Target, a Nudix hydrolase domain-containing protein from Bacteria: MTPRVSCVFVCHDGGGEILLAKRSVRARDEPGTWDTGAGALEFGETFEQAVTREVGEEYGTAAHAIELLGVRNVLRPGSHWVALVFSVRVERAAVVNGEPHKFDELGWFRLDALPHPLHSQLPASLALLSRPAQG
Starting binder, a nanobody of 121 residues: EVQLVESGGGTVQPGGSLRLSCEVSGTKLDIKNMGWDRQAPGKQRELVATIKPDPDAKYADSVKGRFAISRDKDKNTVYLEMNNLKPEDTAVYYCDVQFKKDGSTTYKNSWGQGTQVTVSS

In silico complex, binder last:
């Protein structure tokens, strides 16, 4: 088994709120928790292509201003993911739940008023938003 | 309370057609996305088709060209027209609706109880 690559996208409205989705009660892992969107990098995709595809699949909208915030090496029992975490601007009015079998609820939240419970990995992803934007 | 009433399931021969419908009722709903998922025995639930309020439709690759989703905005009803049905289309089909209740800050999805579609000789 080799490590897999995940593109994690923290979508925002440019006005101080981020988009989170409540994982389905049928999810195998951490059901009912709030998290960002994410998807596996596919063979032959650039990071921008992968993020654009996944935002379109999960939220039904275009992705803009895609910026890499950081990389996380995520090891769990039976899995190993290299998570690339991106900031992504989306048009708030255009967002829909494009994968209702995976997500029970979507919402917009300020970083100081997050919903509960959070997915175990979400705090680490959001911590990358507070880092200075140094190349 | 939100209620979803699915109808139109049944048993058909390979190559046959069925039309599913799902009527959504409840108090003061702001309905956004509507759609259909399915679950075959022993399989995970999968997305079949969705339709936005701007009637943009999306389909799973396995049903493109054979299934057509549509919605009636006035009746809060979504339809799935299924043509050229194959044995692999056999599943329980679930209506799903994304809605926002008055005063809510989030959009939720609700599911119907499902309607069985069986494609067999």
């Amino acid at each position: 088994m080799t490590p897999r690559v995940s593109c994690v996208f923290v979508c925002h409205d440019g006005g101080g709120e981020i988009l989170l989705a409540k994982r389905s009660v049928r999810a195998r892992d951490e059901p009912g928790t709030w998290d960002t969107g994410a998807g596996a990098l596919e063979f032959g995709e650039t990071f921008e292509q992968a993020v654009t595809r996944e935002v379109g699949e999960e939220y039904g909208t275009a992705a803009h201003a895609i910026e890499l915030l950081g990389v996380r090496n995520v090891l769990r029992p039976g899995s190993h993911w290299v998570a690339l975490v991106f900031s992504v601007r989306v048009e708030r009015a255009a967002v829909v739940n494009g994968e209702p079998h995976k997500f029970d609820e979507l919402g917009w939240f300020r970083l100081d008023a997050l919903p509960h419970p959070l997915h175990s990995q979400l705090p680490a992803s959001l911590a990358l938003l507070s880092r200075p934007a140094q190349g | 309370e939100v209620q979803l009433v699915e109808s139109g399931g049944g048993t058909v021969q390979p190559g046959g057609s069925l039309r599913l419908s799902c009527e959504v009722s409840g108090t003061k709903l702001d309905i956004k996305n509507m759609g259909w998922d399915r679950q075959a025995p022993g399989k995970q639930r999968e997305l079949v088709a969705t339709i936005k309020p701007d009637p943009d439709a999306k389909y799973a690759d396995s049903v493109k060209g054979r299934f057509a989703i549509s919605r009636d905005k006035d009746k809060n009803t979504v339809y799935l027209e299924m043509n050229n049905l194959k044995p692999e289309d056999t599943a329980v089909y679930y209506c799903d609706v994304q809605f926002k209740k008055d005063g809510s800050t989030t959009y939720k999805n609700s599911w119907g109880q499902g309607t069985q579609v069986t494609v067999s000789s």

Both chains are numbered sequentially from their first residue. The binder's site on the target combines a loop, Val95 to Phe103, with the neighbouring strand, Asp104 to Phe109; Gly56 and Gly60 lie at its edge. The surface is mixed: Val96, Pro100 and Leu106 offer hydrophobic contacts, Asp104 and Glu105 bring negative charge, and exposed backbone offers hydrogen bonds.

In the starting model, CDR1 residues Lys32 and Asn33 meet target Val95, Val96 and Asn97, while CDR2 residues Lys52 and Lys58 reach the backbone of Gly60 and Gly56. In CDR3, Gln98 bonds to the backbone of Asn97, and the stretch Thr106 to Asn109 runs along the target strand. Framework residues Arg45, Leu47 and Trp111 cover His101 and Pro100. Structures and binding effects alike are estimates from computation, plausible but not measured.

Each round below is compared with the baseline, the best design so far.

**Round 1: Tyr107→Phe**

Checked in silico, the CDR3 substitution Tyr107→Phe looks like a binder downgrade. In the baseline, Tyr107 forms a backbone-to-backbone hydrogen bond with target Leu106. The model does not place Phe107 with confidence, so its contacts cannot explain the result. The baseline keeps Tyr107.

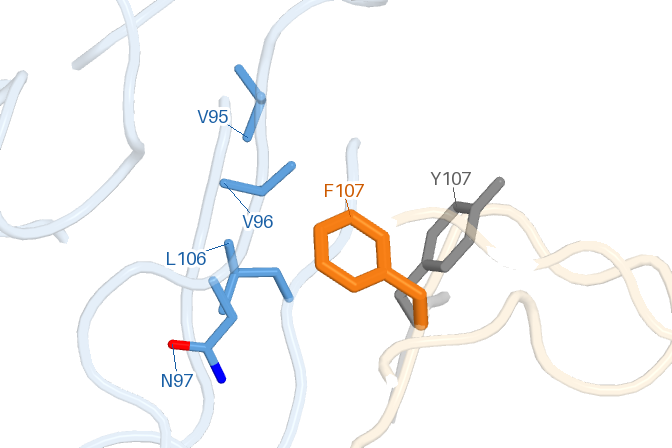
Binder Tyr107→Phe, with the old side chain in gray, the new one in orange and target residues Val95, Val96, Asn97 and Leu106 in blue. The close-ups each come from a single predicted structure, whose polar contacts are dashed; the discussion ignores those that don't recur across predictions.

**Round 2: Tyr107→Lys**

The model says that Tyr107→Lys greatly weakens the interface with the target. The same backbone pairing with target Leu106 is at stake, and again the new residue has no reliable placement. A plausible reason is that lysine replaces an aromatic ring with a charged chain beside hydrophobic Val96 and Leu106. The baseline is unchanged.

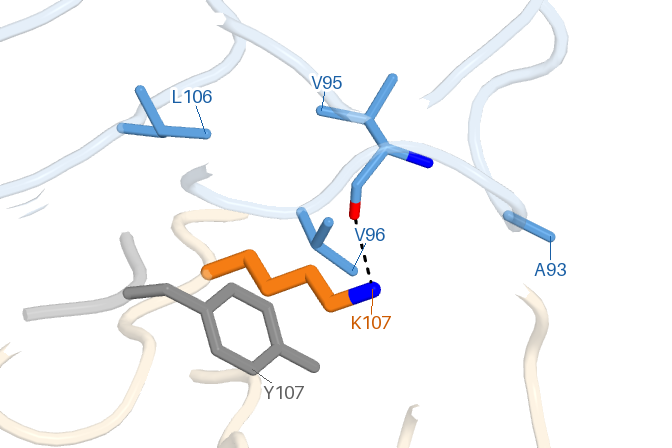
Binder Tyr107→Lys, shown with target residues Ala93, Val95, Val96 and Leu106.

**Round 3: Asn33→Leu with Asn109→Asp**

For the double mutant Asn33→Leu, Asn109→Asp, predicted target binding is severely diminished. In the baseline, Asn33 of CDR1 packs against target Val96 and bonds to the backbone of Asn97. Asn109 of CDR3 bonds to and packs against Asn97, and pairs through its backbone with Asp104. Neither replacement is placed confidently. Asp109 may suffer from bringing negative charge close to target Asp104, but the pair does not show which substitution does the damage. Both are dropped.

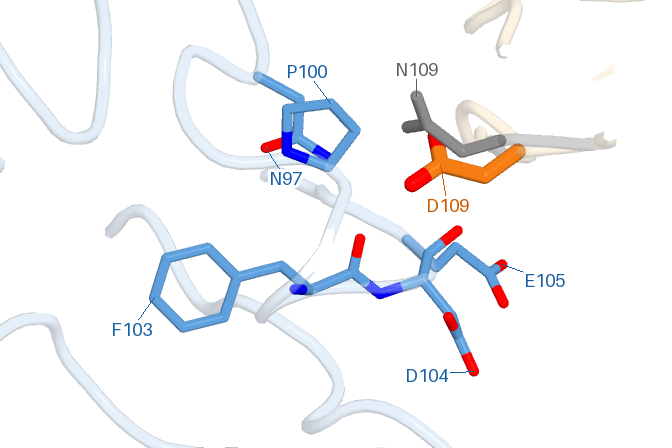
Binder Asn109→Asp, laid onto the earlier design's pose, near target residues Asn97, Pro100, Phe103, Asp104 and Glu105.

**Round 4: Asn33→Leu with Tyr107→Asn**

Upon Asn33→Leu and Tyr107→Asn, the complex with the target is predicted to form far less readily. The baseline contacts at risk are those of Asn33 with target Val96 and Asn97, and the backbone pairing of residue 107 with Leu106. The model gives no dependable position for either new side chain. Asn107 lacks the aromatic ring of tyrosine, which may contribute, though the two effects cannot be separated. The baseline stands.

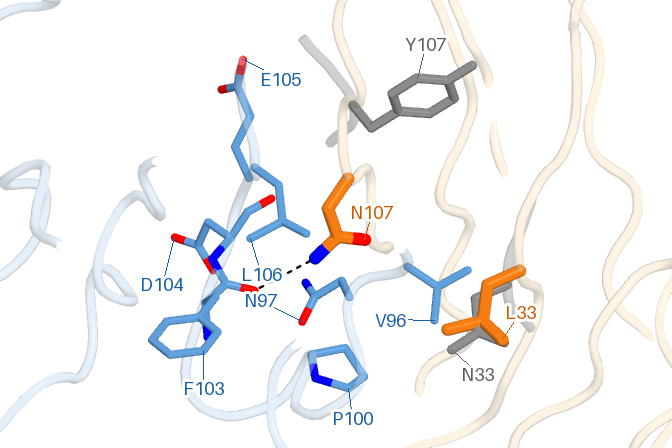
Binder Asn33→Leu and Tyr107→Asn, with target residues including Val96, Asn97, Asp104 and Leu106.

**Round 5: Asn109→Val**

Once Asn109→Val is introduced, the predicted interaction between binder and target strengthens. Asn109 had bonded to and packed against target Asn97. Val109 gives up both contacts and packs against Pro100 instead, while the backbone pairing with Asp104 remains. Elsewhere, Gln98 loses its packing on Val96. The likely gain is a hydrophobic side chain against a hydrophobic proline. Val109 enters the baseline.

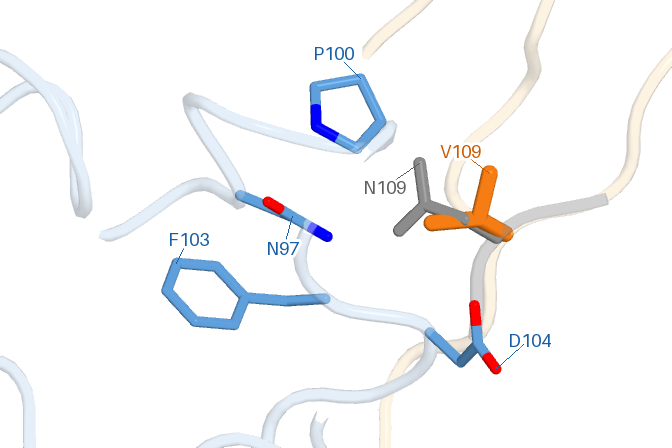
Binder Asn109→Val, shown with target residues Asn97, Pro100, Phe103 and Asp104.

**Round 6: Asp30→Ile with Tyr107→Phe**

Checked in silico, the pair Asp30→Ile, Tyr107→Phe looks like a binder upgrade. Residue 30, in CDR1, has no steady target contact before or after. Phe107 keeps the backbone pairing with target Leu106 and now packs against Val96, Asn97 and Leu106, an apt setting for an aromatic ring. Tyr107→Phe fared worse in Round 1, but there it stood alone and beside Asn109. Whether Ile30 or Val109 makes the difference is not resolved. Both substitutions are carried forward.

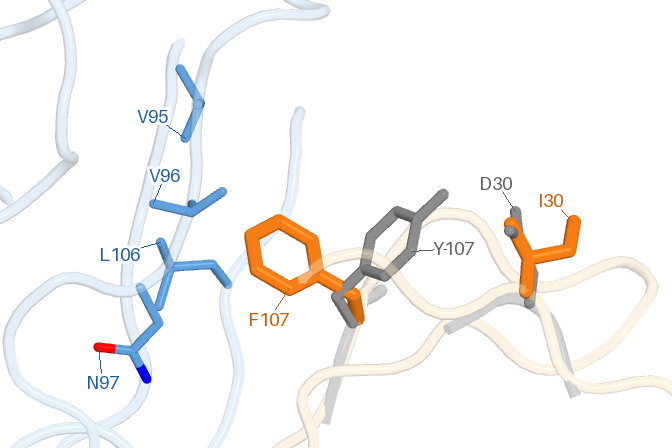
Binder Asp30→Ile and Tyr107→Phe, with target residues Val95, Val96, Asn97 and Leu106.

**Round 7: Thr106→Val**

The model says that Thr106→Val greatly weakens the interface with the target. In the baseline, Thr106 of CDR3 hydrogen-bonds to target Glu105 and packs against Glu105, Leu106, Gly107 and Phe109. Val106 cannot be placed confidently. Valine is close to threonine in size but has no hydroxyl group, so the loss of the polar contact with Glu105 is a reasonable explanation. Thr106 stays.

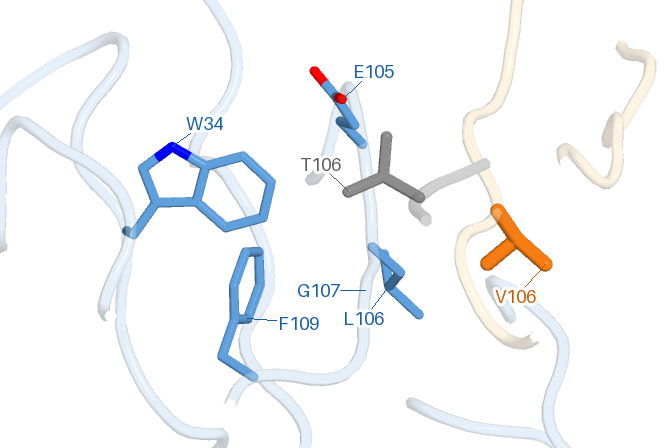
Binder Thr106→Val, laid onto the earlier design's pose, near target residues Trp34, Glu105, Leu106, Gly107 and Phe109.

**Round 8: Lys32→Pro**

For the mutant Lys32→Pro, predicted target binding is severely diminished. Lys32 of CDR1 makes only slight contact with target Ala93, Val95 and Val96, and Pro32 makes no steady contact at all. The more telling change may be at Phe107, which loses its packing on Val96 and Leu106. The baseline retains Lys32.

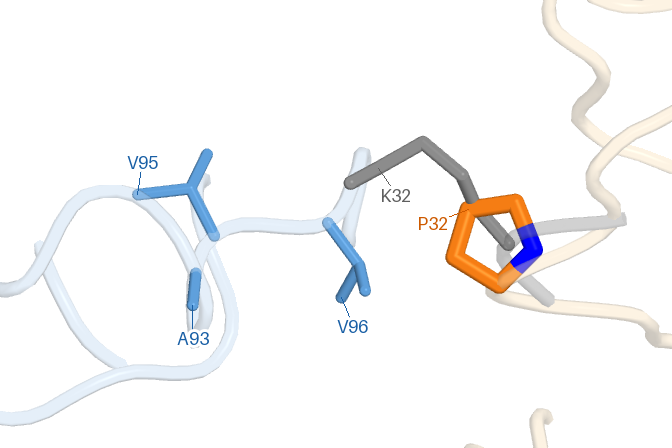
Binder Lys32→Pro, shown with target residues Ala93, Val95 and Val96.

**Round 9: Asn33→Tyr with Lys52→Leu**

Upon Asn33→Tyr and Lys52→Leu, the complex with the target is predicted to form far less readily. Tyr33 still packs against target Val96, as Asn33 does. Lys52 of CDR2 had bonded to the backbone of Gly60 and packed on Val96; Leu52 holds neither contact. Arg45 also loses its packing on His101. Leucine's side chain cannot hydrogen-bond, which may account for part of the drop, but the share due to Tyr33 is unknown. Neither substitution is kept.

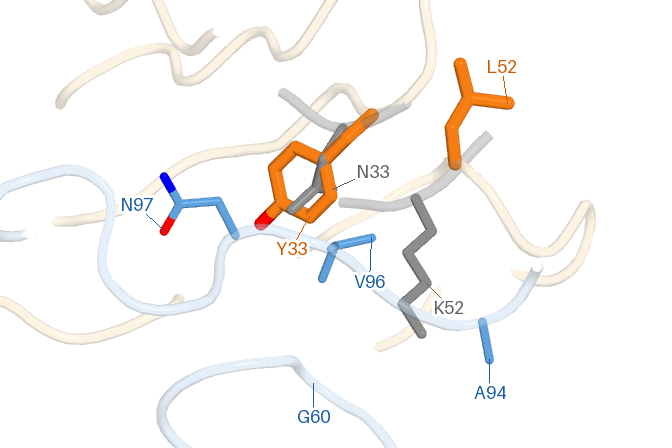
Binder Asn33→Tyr and Lys52→Leu, with target residues Gly60, Ala94, Val96 and Asn97.

**Round 10: Lys32→Ile with Asn33→Ala**

Once Lys32→Ile and Asn33→Ala are introduced, the predicted interaction between binder and target strengthens. Lys32 had only grazed the target, whereas Ile32 packs against Val96. Ala33 keeps the contact with Val96 that Asn33 had, and framework Leu47 gains packing on Pro100. Uncharged, hydrophobic side chains plausibly suit Val96 better, though the pair does not divide the credit. Both join the baseline.

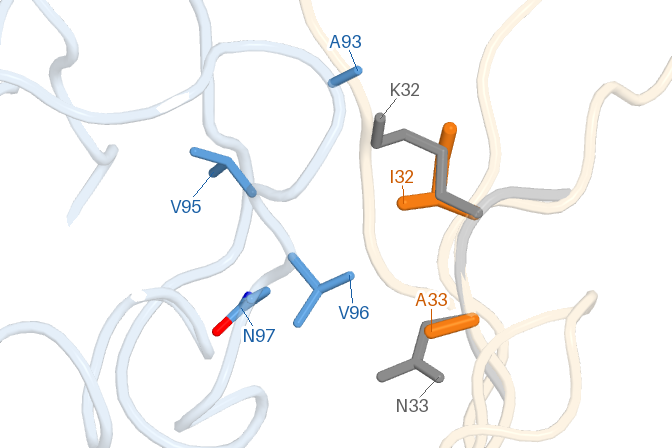
Binder Lys32→Ile and Asn33→Ala, shown with target residues Ala93, Val95, Val96 and Asn97.

**Round 11: Lys28→Gly with Lys100→Arg**

Checked in silico, the pair Lys28→Gly, Lys100→Arg looks like a wash. Residue 28 in CDR1 and residue 100 in CDR3 have no steady target contact in either version, which fits the absence of a clear effect. The baseline keeps both lysines.

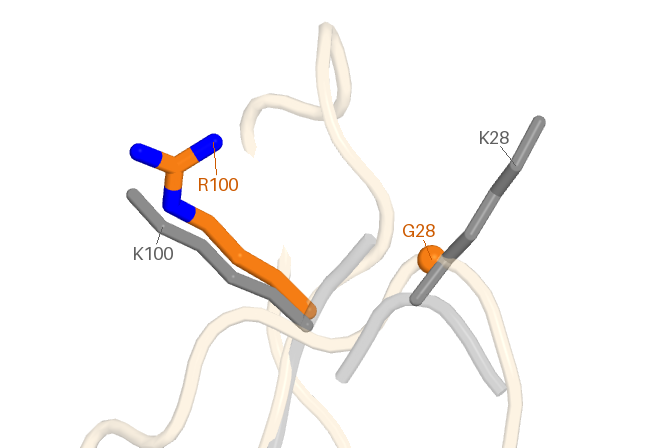
Binder Lys28→Gly and Lys100→Arg, with no target residue close enough to be drawn.

**Round 12: Gln98→Asn**

The model says that Gln98→Asn greatly weakens the interface with the target. Yet Asn98 retains what Gln98 had: a hydrogen bond to the backbone of target Asn97 and packing on the same residue. The recorded loss is at Phe107, which no longer packs on Asn97. Asparagine is shorter than glutamine, and this may disturb the fit, but the contacts only partly explain so large a drop. Gln98 remains.

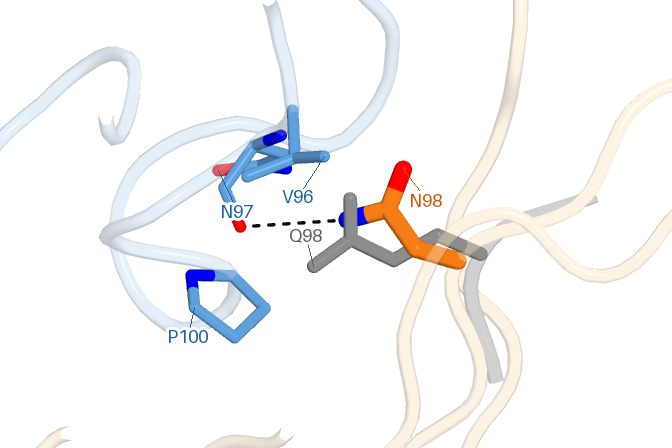
Binder Gln98→Asn, shown with target residues Val96, Asn97 and Pro100.

**Round 13: Lys28→Gly**

For the mutant Lys28→Gly, predicted target binding is preserved. Taken alone, the substitution behaves as the pair in Round 11 did, and residue 28 again has no steady contact with the target. The baseline is not changed.

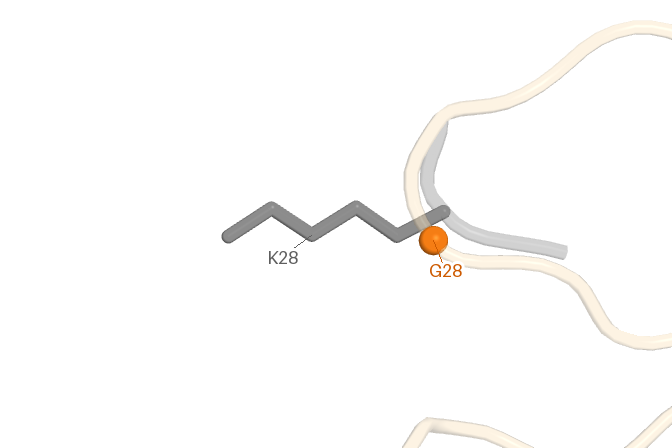
Binder Lys28→Gly alone, with no target residue close enough to be drawn.

**Round 14: Phe99→His**

Upon Phe99→His, the complex with the target is predicted to form more readily. Residue 99 of CDR3 has no steady target contact as phenylalanine or as histidine, and the one listed change is a loss, that of Thr106 packing on target Leu106. The contacts therefore do not explain the improvement. His99 is carried forward.

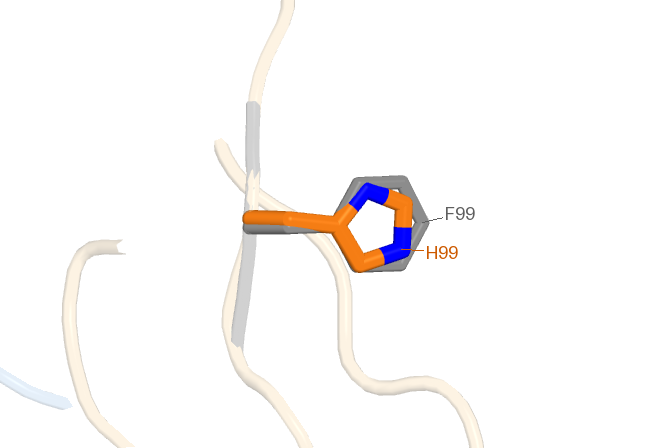
Binder Phe99→His, with no target residue close enough to be drawn.

**Round 15: Phe107→Leu**

Once Phe107→Leu is introduced, the predicted interaction between binder and target weakens. Leu107 keeps the backbone pairing with target Leu106 and the packing on Val96 and Leu106, but loses Asn97. Neighbouring Thr106 loses its hydrogen bond to Glu105 and its packing on Glu105 and Phe109. Leucine is smaller than phenylalanine and not aromatic, and probably fills this place less well. Phe107 stays.

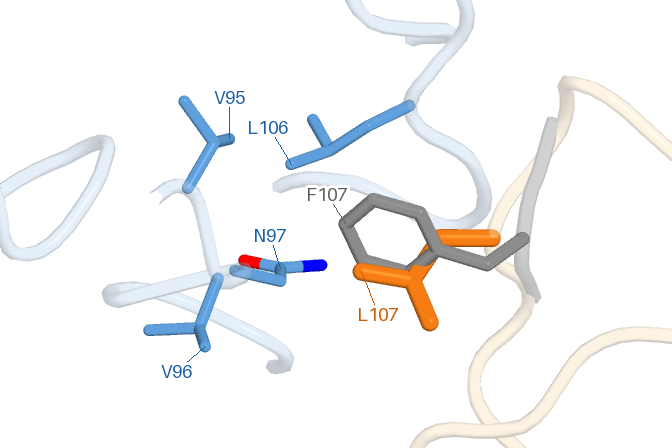
Binder Phe107→Leu, shown with target residues Val95, Val96, Asn97 and Leu106.

**The overall best design**

The best design is the one reached in Round 14, with Ile30, Ile32, Ala33, His99, Phe107 and Val109. It is predicted to bind far better than the starting nanobody, and its interface is modelled with confidence.

Final binder: EVQLVESGGGTVQPGGSLRLSCEVSGTKLIIIAMGWDRQAPGKQRELVATIKPDPDAKYADSVKGRFAISRDKDKNTVYLEMNNLKPEDTAVYYCDVQHKKDGSTTFKVSWGQGTQVTVSS

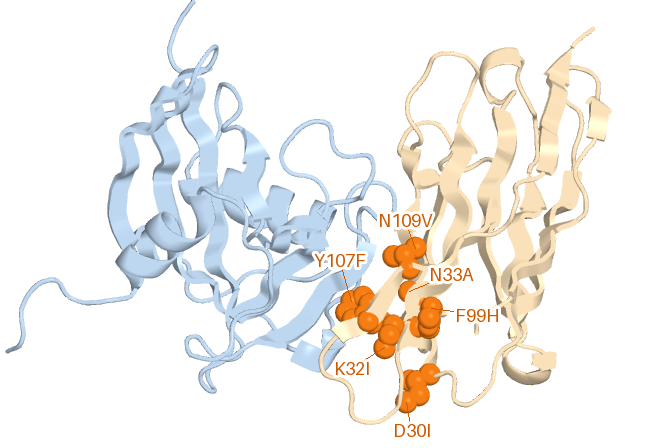
The whole final complex, target in pale blue and binder in pale orange, with side chains that differ from the start as orange spheres.

**What this target wants from a binder**

The predictions favor a CDR3 that lies along the target strand and covers the adjoining loop. Position 107 appears to want an aromatic side chain against Val96, Asn97 and Leu106: leucine is worse and lysine far worse. Phenylalanine is favored only in the later background. Position 106 favors threonine, whose polar contact with Glu105 valine cannot replace. Position 109 favors valine against Pro100; aspartate there is suspect, though it was tried only together with Leu33. Position 98 favors glutamine, and even the shorter asparagine is costly.

In CDR1, the pair Ile32 and Ala33 suits the surface around Val96, while proline at 32 is best avoided. Leucine and tyrosine at 33 appear only in failing pairs, so their own effects remain open. In CDR2, Lys52 is worth keeping for its hydrogen bonds to target backbone, although leucine there was tested only alongside Tyr33. Arg45, Leu47 and Trp111 support the contact with Pro100 and His101, and Lys108 sits against acidic Glu105, but none of these four was varied.

Away from the contacts, Lys28 tolerates glycine, and His99 helps for reasons the model does not reveal.